# Side-chain replacements in a minibinder for a Neisseriaceae lipoprotein

The target was the ABC-type transport auxiliary lipoprotein component domain-containing protein from Neisseriaceae.

Target sequence: MKKYLWLAALGILSACASSADNNTHYHQLPDSAFHAPTQRNNEVAIQIVLAEPLKNENLLYQTDDYHLNFAQKNLWAAPLSDALAANLANKLNAFSGSHTYVPQPLADSNASILKVYFDRFQGTYRGETQISGYAQSANGARRPFVIATPQRGDGYTAMLDSLNAGLSEVAQIIAR

Starting binder sequence: MDDRYDEPIEEAVDEIEGLDEETAARRIFEAARRIMRRFGIDPDDDEAFFQLANRLFREYRERRQ

The two are predicted to dock like this:
Amino acid sequence: MKKYLWLAALGILSACASSADNNTHYHQLPDSAFHAPTQRNNEVAIQIVLAEPLKNENLLYQTDDYHLNFAQKNLWAAPLSDALAANLANKLNAFSGSHTYVPQPLADSNASILKVYFDRFQGTYRGETQISGYAQSANGARRPFVIATPQRGDGYTAMLDSLNAGLSEVAQIIAR
Amino acid sequence: MDDRYDEPIEEAVDEIEGLDEETAARRIFEAARRIMRRFGIDPDDDEAFFQLANRLFREYRERRQ
Repeated sequence: MKKYLWLAALGILSACASSADNNTHYHQLPDSAFHAPTQRNNEVAIQIVLAEPLKNENLLYQTDDYHLNFAQKNLWAAPLSDALAANLANKLNAFSGSHTYVPQPLADSNASILKVYFDRFQGTYRGETQISGYAQSANGARRPFVIATPQRGDGYTAMLDSLNAGLSEVAQIIAR
Repeated sequence: MDDRYDEPIEEAVDEIEGLDEETAARRIFEAARRIMRRFGIDPDDDEAFFQLANRLFREYRERRQ
């Protein structure tokens, strides 16, 4: 019995050491601070709708065709829907001269609605990101998007840059 | 760039370079977890796992060119 007490003490020390140093990291989507245009004509309010996996705070990446990892210590710094609305507004305003795009909470109450639905907004172990969904304009026209974008490096920073590049493609599809 | 993983990554890619991409992908996860254990990385460190998986897959793909 006395010999086993020494082994139990070693096990306790290992557990204590392993639990002390973990930190949660909060990630900003690039270009997610809304840059209000100086002229705000023909406002279009951007409404973001997210599929269930995207409603969580976790960064997401696919680990194979059947599995999605919810990063437990790597979270979005702001609600993803808010970040996406700002990002797409900024990108669309760089393309458009005839409309001003504004996140819905900041838009004129008379603004028409652009609804953008996302069912994928995620990385993969392969070093590419996946964005899919559709945009629906006020007249009911739907424009689907399915976008895969390579990463230029490894890890979450490279994933975020790739997602940002993929959102430029979403904006181009919407602006057509 | 963390050089300490260079040798274990090279070893893992050597083992899988001849495999098809689907099979290699499963082995890449196993290799990433092995490297994490070897270096005492928290098994719940999903950033380290994601970084290692990305790098292993990139180096596997580069050898198949």

All structures and changes in binding described here were predicted by computation, not measured.

## 1. Candidate F57A

The replacement was F57A, in the binder's third helix, where the phenylalanine rested against the target's loop residues Y125 and R126. Its predicted effect was a far looser hold on the target.

The complex could no longer be modelled reliably. Alanine's lone methyl group was probably too small to cover this loop. The starting design remained the running best.

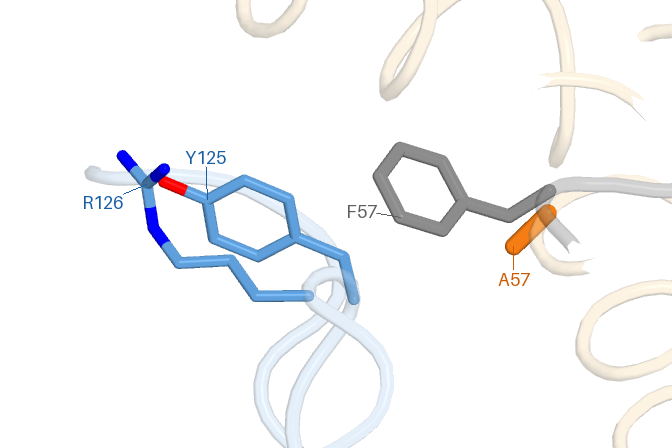
F57A is shown beside target Y125 and R126, with the old side chain in gray, the new one in orange and target residues in blue. In every panel, a dashed line is a polar contact in that particular model; the text follows the consensus of the predictions, so the two can differ.

## 2. Candidate A25V

Consider A25V, in the second helix, where the alanine lay against target Y125. Relative to the running best, predicted affinity was neither appreciably raised nor lowered.

Valine met the same tyrosine and found no new partner, suggesting that the extra bulk fitted but added little. It was not kept.

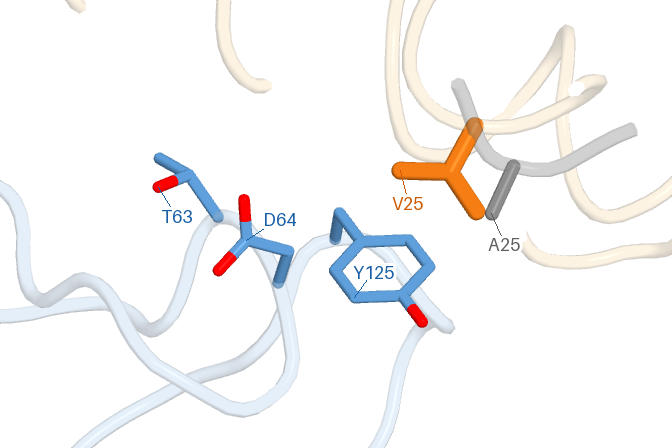
A25V is shown with target T63, D64 and Y125.

## 3. Candidate R61H

Here R61H was examined, at a third-helix arginine that only grazed target R126. Predicted binding was diminished by it.

No dependable binding arrangement emerged, and the replacement was dropped. So faint an original contact did not explain the decline.

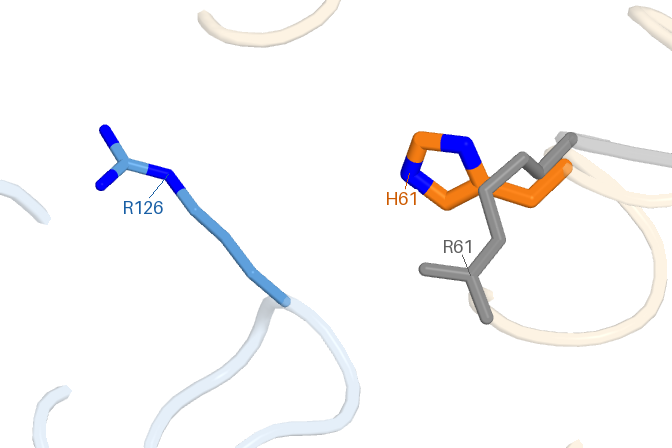
R61H is shown with target R126.

## 4. Candidate F50H

The change was F50H, in the third helix, where the phenylalanine nestled among target Y61, T124, G155, Y156 and M159. The computed hold on the target became much looser.

The binder's placement was left uncertain. Histidine's smaller, more polar ring probably suited this largely hydrophobic pocket poorly, and phenylalanine stayed.

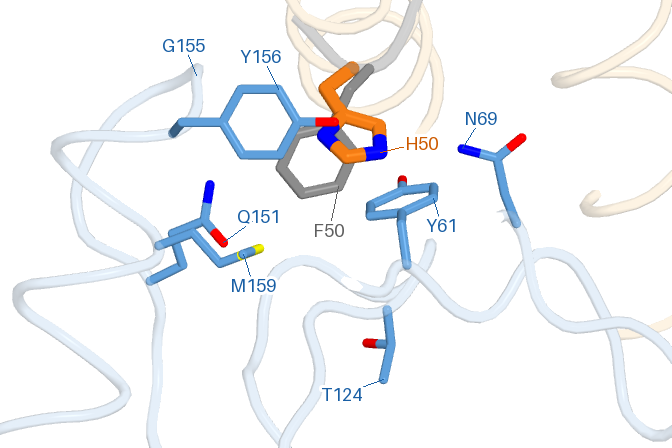
F50H is shown among target Y61, N69, T124, Q151, G155, Y156 and M159.

## 5. Candidate N54D

Consider N54D. This third-helix asparagine hydrogen-bonded to target Q151 and the backbone of T124, Y125 and G155, and lay against D154. Against the running best, predicted affinity fell sharply.

The model gave no trustworthy complex, and the candidate was rejected. Aspartate has nearly the same shape but cannot donate hydrogen bonds from its side chain. Its negative charge was probably also unwelcome beside D154.

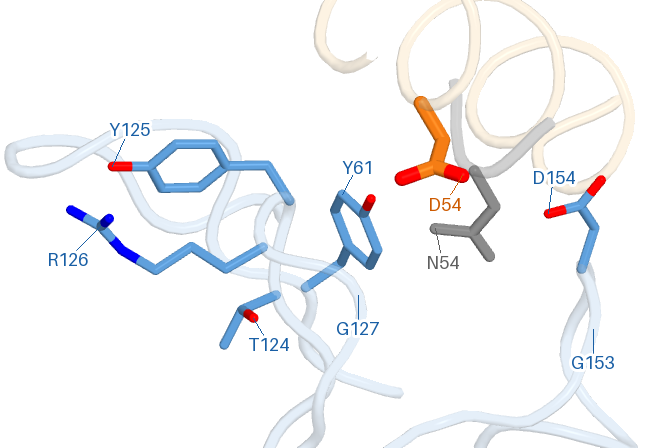
N54D is shown with target Y61, T124, Y125, R126, G127, G153 and D154.

## 6. Candidate N54F

Here N54F was examined, replacing the same asparagine that bonded to target Q151 and the nearby backbone. Modelled binding was greatly diminished.

Again the binder could not be placed with confidence. A bulky ring unable to make those hydrogen bonds was presumably a poor match for this polar site. Asparagine was retained.

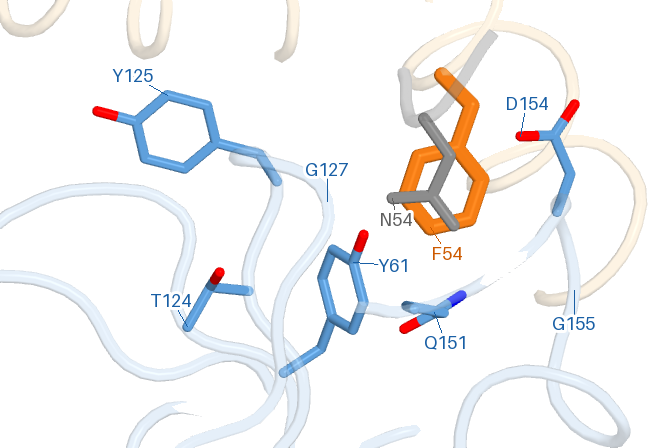
N54F is shown with target Y61, T124, Y125, G127, Q151, D154 and G155.

## 7. Candidate R61A

The replacement R61A removed the binder arginine that brushed target R126. The predicted hold was about the same, neither tighter nor looser.

Alanine made no lasting contact with the target and was not adopted. The arginine thus seemed dispensable, so the earlier decline probably reflected something about histidine itself.

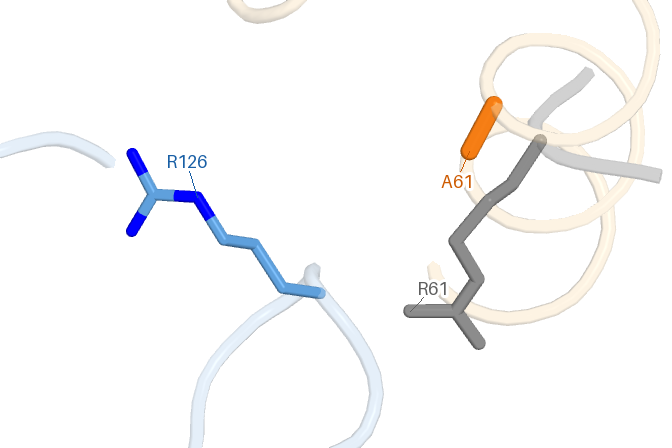
R61A is shown with target R126.

## 8. Candidate E21I

Consider E21I, in the second helix, where the glutamate formed a salt bridge with target R126. Relative to the running best, computed affinity was lowered.

Isoleucine did not engage the target consistently. The likely cost was a charge pair given up with no hydrophobic contact in return, and glutamate stayed.

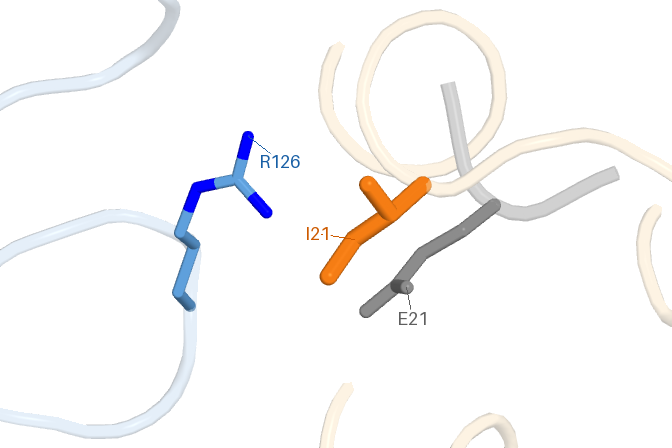
E21I is shown with target R126.

## 9. Candidate F50Y

Here F50Y was examined, at the binder phenylalanine surrounded by target Y61, T124, G155, Y156 and M159. Predicted binding was enhanced by it.

Tyrosine kept these neighbours except T124, and both touched and hydrogen-bonded to target Q151. Elsewhere, binder N54 lost its bond to the T124 backbone, while binder E22 settled against target D65, close to the like charges of D64 and D65. Preserving the large ring while adding a polar tip probably outweighed those costs. F50Y was carried forward in the new running best.

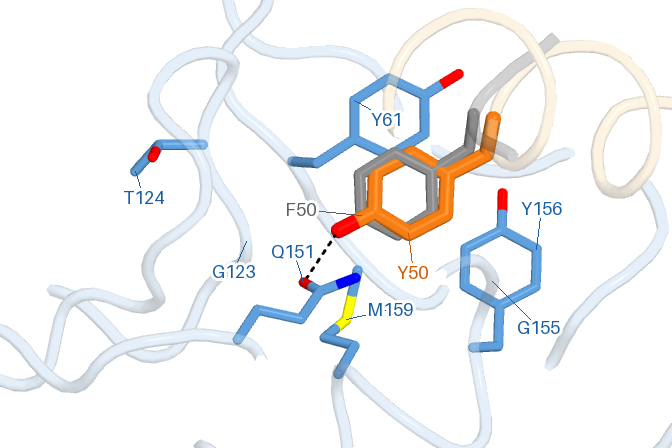
F50Y is shown among target Y61, G123, T124, Q151, G155, Y156 and M159.

## 10. Candidate E47Q

The change was E47Q, at a third-helix glutamate that leaned on target Y156. The modelled effect was a looser hold.

Glutamine still touched Y156 and added contact and a hydrogen bond with target H25, while binder E22 no longer sat near target D64. These contacts did not explain the loss. The negative charge may have been useful near the start of the target helix bearing Y156. Glutamate was retained.

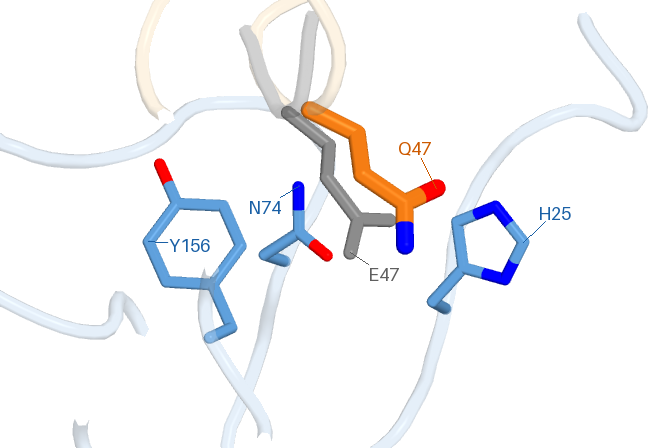
E47Q is shown with target H25, N74 and Y156.

## 11. Candidate N54D

Consider N54D again, now alongside Y50. The asparagine hydrogen-bonded to target Q151 and the G155 backbone and rested against D154. Predicted affinity dropped far below that of the running best.

As before, no reliable complex was obtained, and the replacement was discarded. The repeat supported the inference that this site needed a neutral hydrogen-bond donor.

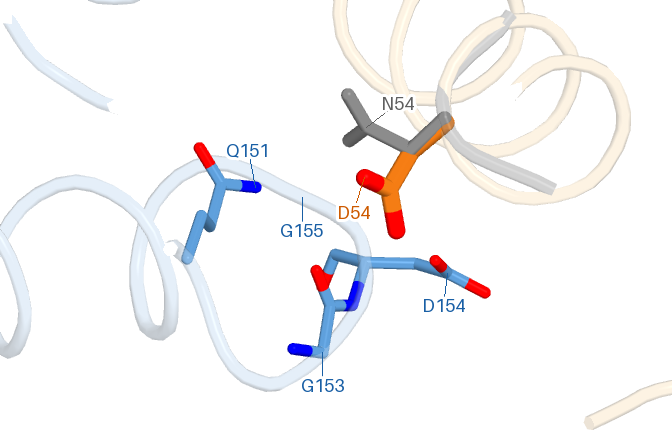
N54D, laid onto the earlier design's pose, is shown with target Q151, G153, D154 and G155.

## 12. Candidate R26L

Here R26L was examined, at a second-helix arginine that lay against target D64 and formed a salt bridge with it. Computed binding was severely diminished.

Leucine scarcely reached D64. Binder E22 drew away from target D64 and D65, and binder F29 lost contact with target Y61. A hydrophobic side chain probably served this acidic patch poorly, and it was not kept.

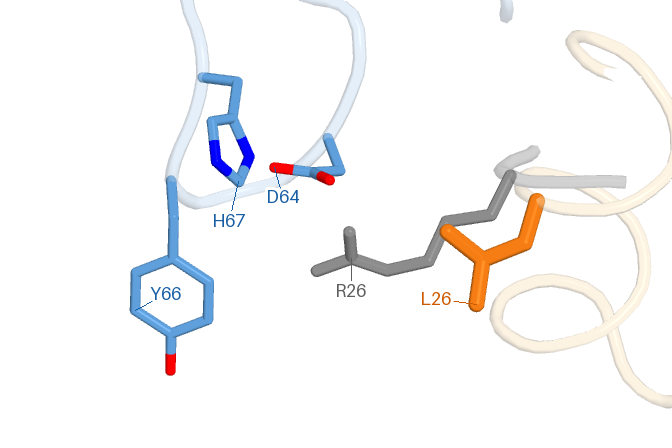
R26L is shown with target D64, Y66 and H67.

## 13. Candidate Y50M

The replacement was Y50M, at the binder tyrosine that touched target Y61, Q151, G155, Y156 and M159 and hydrogen-bonded to Q151. The predicted hold became far looser.

Methionine reached only Y61, G155 and Y156. Binder E47 gained a hydrogen bond to the Y156 backbone, but binder R26 lost its pairing with target D64, and binder D46 its bond to target N74. A slender, flexible chain apparently could not seat the binder as a broad ring did. Tyrosine stayed.

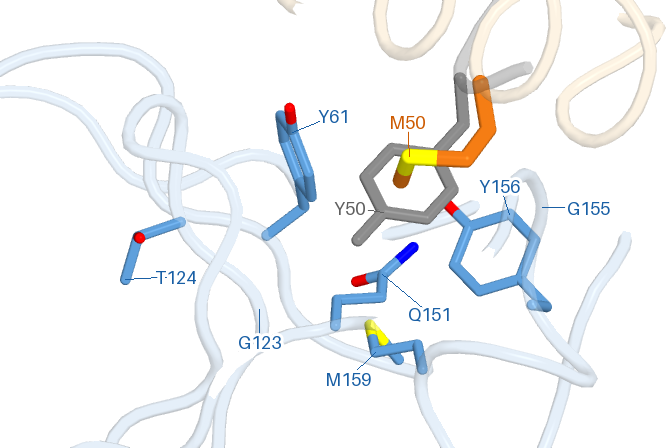
Y50M is shown among target Y61, G123, T124, Q151, G155, Y156 and M159.

## 14. Candidate R26A

Consider R26A, which shortened the binder arginine paired with target D64. Relative to the running best, predicted affinity was lowered.

Alanine had no persistent target contact, and binder E22 again withdrew from target D64 and D65. Both replacements here suggested that the positive charge mattered, although the contacts did not clearly explain why leucine cost more. Arginine was retained.

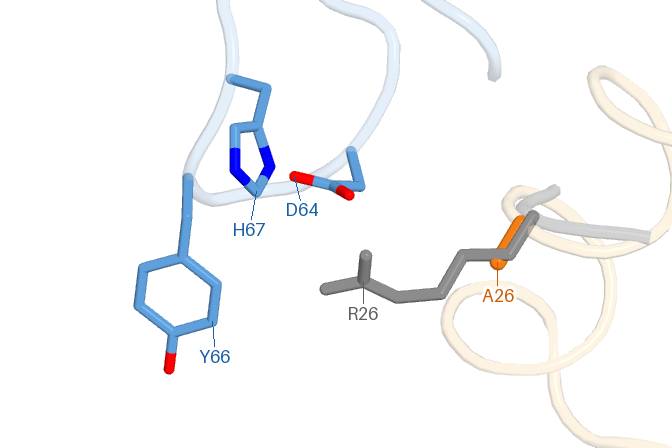
R26A is shown with target D64, Y66 and H67.

## 15. Candidate Q51R

Here Q51R was examined, at a third-helix glutamine that rested against target D154. Modelled binding was enhanced by it.

Arginine kept that contact, extended to G155 and hydrogen-bonded to the D154 backbone. Binder E47 also gained a hydrogen bond to the target's Y156 backbone. A longer, positively charged donor probably suited this acidic loop, although no salt bridge appeared. The running best became F50Y/Q51R.

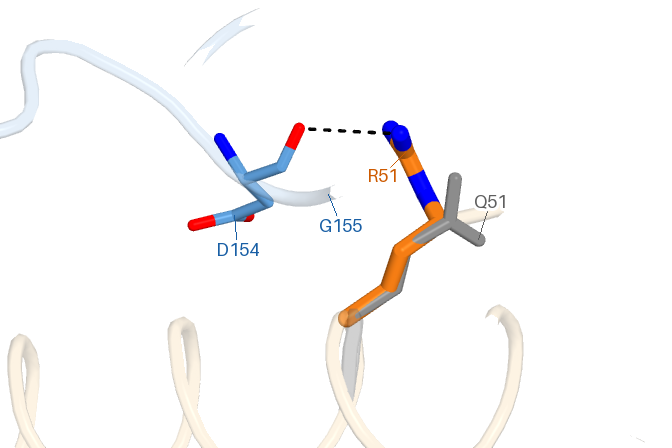
Q51R is shown with target D154 and G155.

## 16. Candidate F57V

The change was F57V, at the binder phenylalanine covering target Y125 and R126. Its predicted effect was a tighter hold.

Valine preserved both contacts, and the second helix's contacts shifted. Binder E21 came to rest against target R126, E22 hydrogen-bonded to the D65 backbone, and A25 met D64. Meanwhile, binder F29 lost target Y61 and Y125, and binder D46 lost a backbone hydrogen bond to Y156. Valine may have supplied the bulk that alanine lacked while letting the neighbouring helix settle closer, though the two were tried in different backgrounds. It was kept.

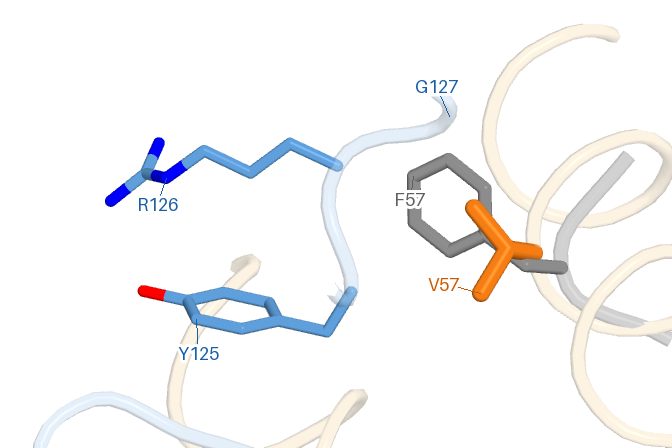
F57V is shown with target Y125, R126 and G127.

## The final design and what the target favored

The best design overall was F50Y/Q51R/F57V. Its interface was modelled with confidence, and it was predicted to bind far better than the starting design.

Final binder sequence: MDDRYDEPIEEAVDEIEGLDEETAARRIFEAARRIMRRFGIDPDDDEAFYRLANRLVREYRERRQ

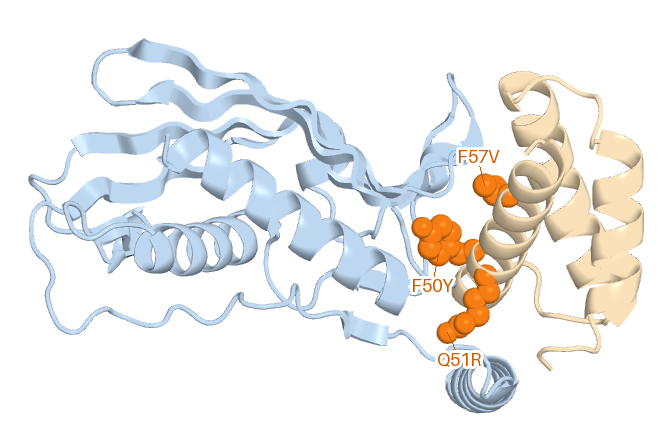
The whole final complex is shown with the target in pale blue, the binder in pale orange and the side chains that differ from the start as orange spheres.

The predictions favored an interface centred on the binder's third helix. Position 50 called for a large aromatic ring among target Y61, Y156 and M159, preferably tyrosine, which also bonded to Q151. Position 54 favored asparagine's small, neutral amide beside target Q151 and G155. Arginine at 51 suited the D154 loop, and a medium-sized hydrophobic side chain, valine, suited position 57 against Y125 and R126.

Around this centre, the predictions favored keeping binder E21 opposite target R126, R26 beside D64 (though its salt bridge was absent from the final model), and E47 near Y156. Binder D46 hydrogen-bonded to target Q72, K73 and N74, and binder D42 and R58 paired with target K73 and D154 respectively, but these positions were never varied. Valine at 25 and alanine at 61 made little predicted difference.

The predictions argued most strongly against histidine or methionine at 50, aspartate or phenylalanine at 54, alanine at 57 and leucine at 26. They also disfavored histidine at 61 and removing the charge at 21, 26 or 47.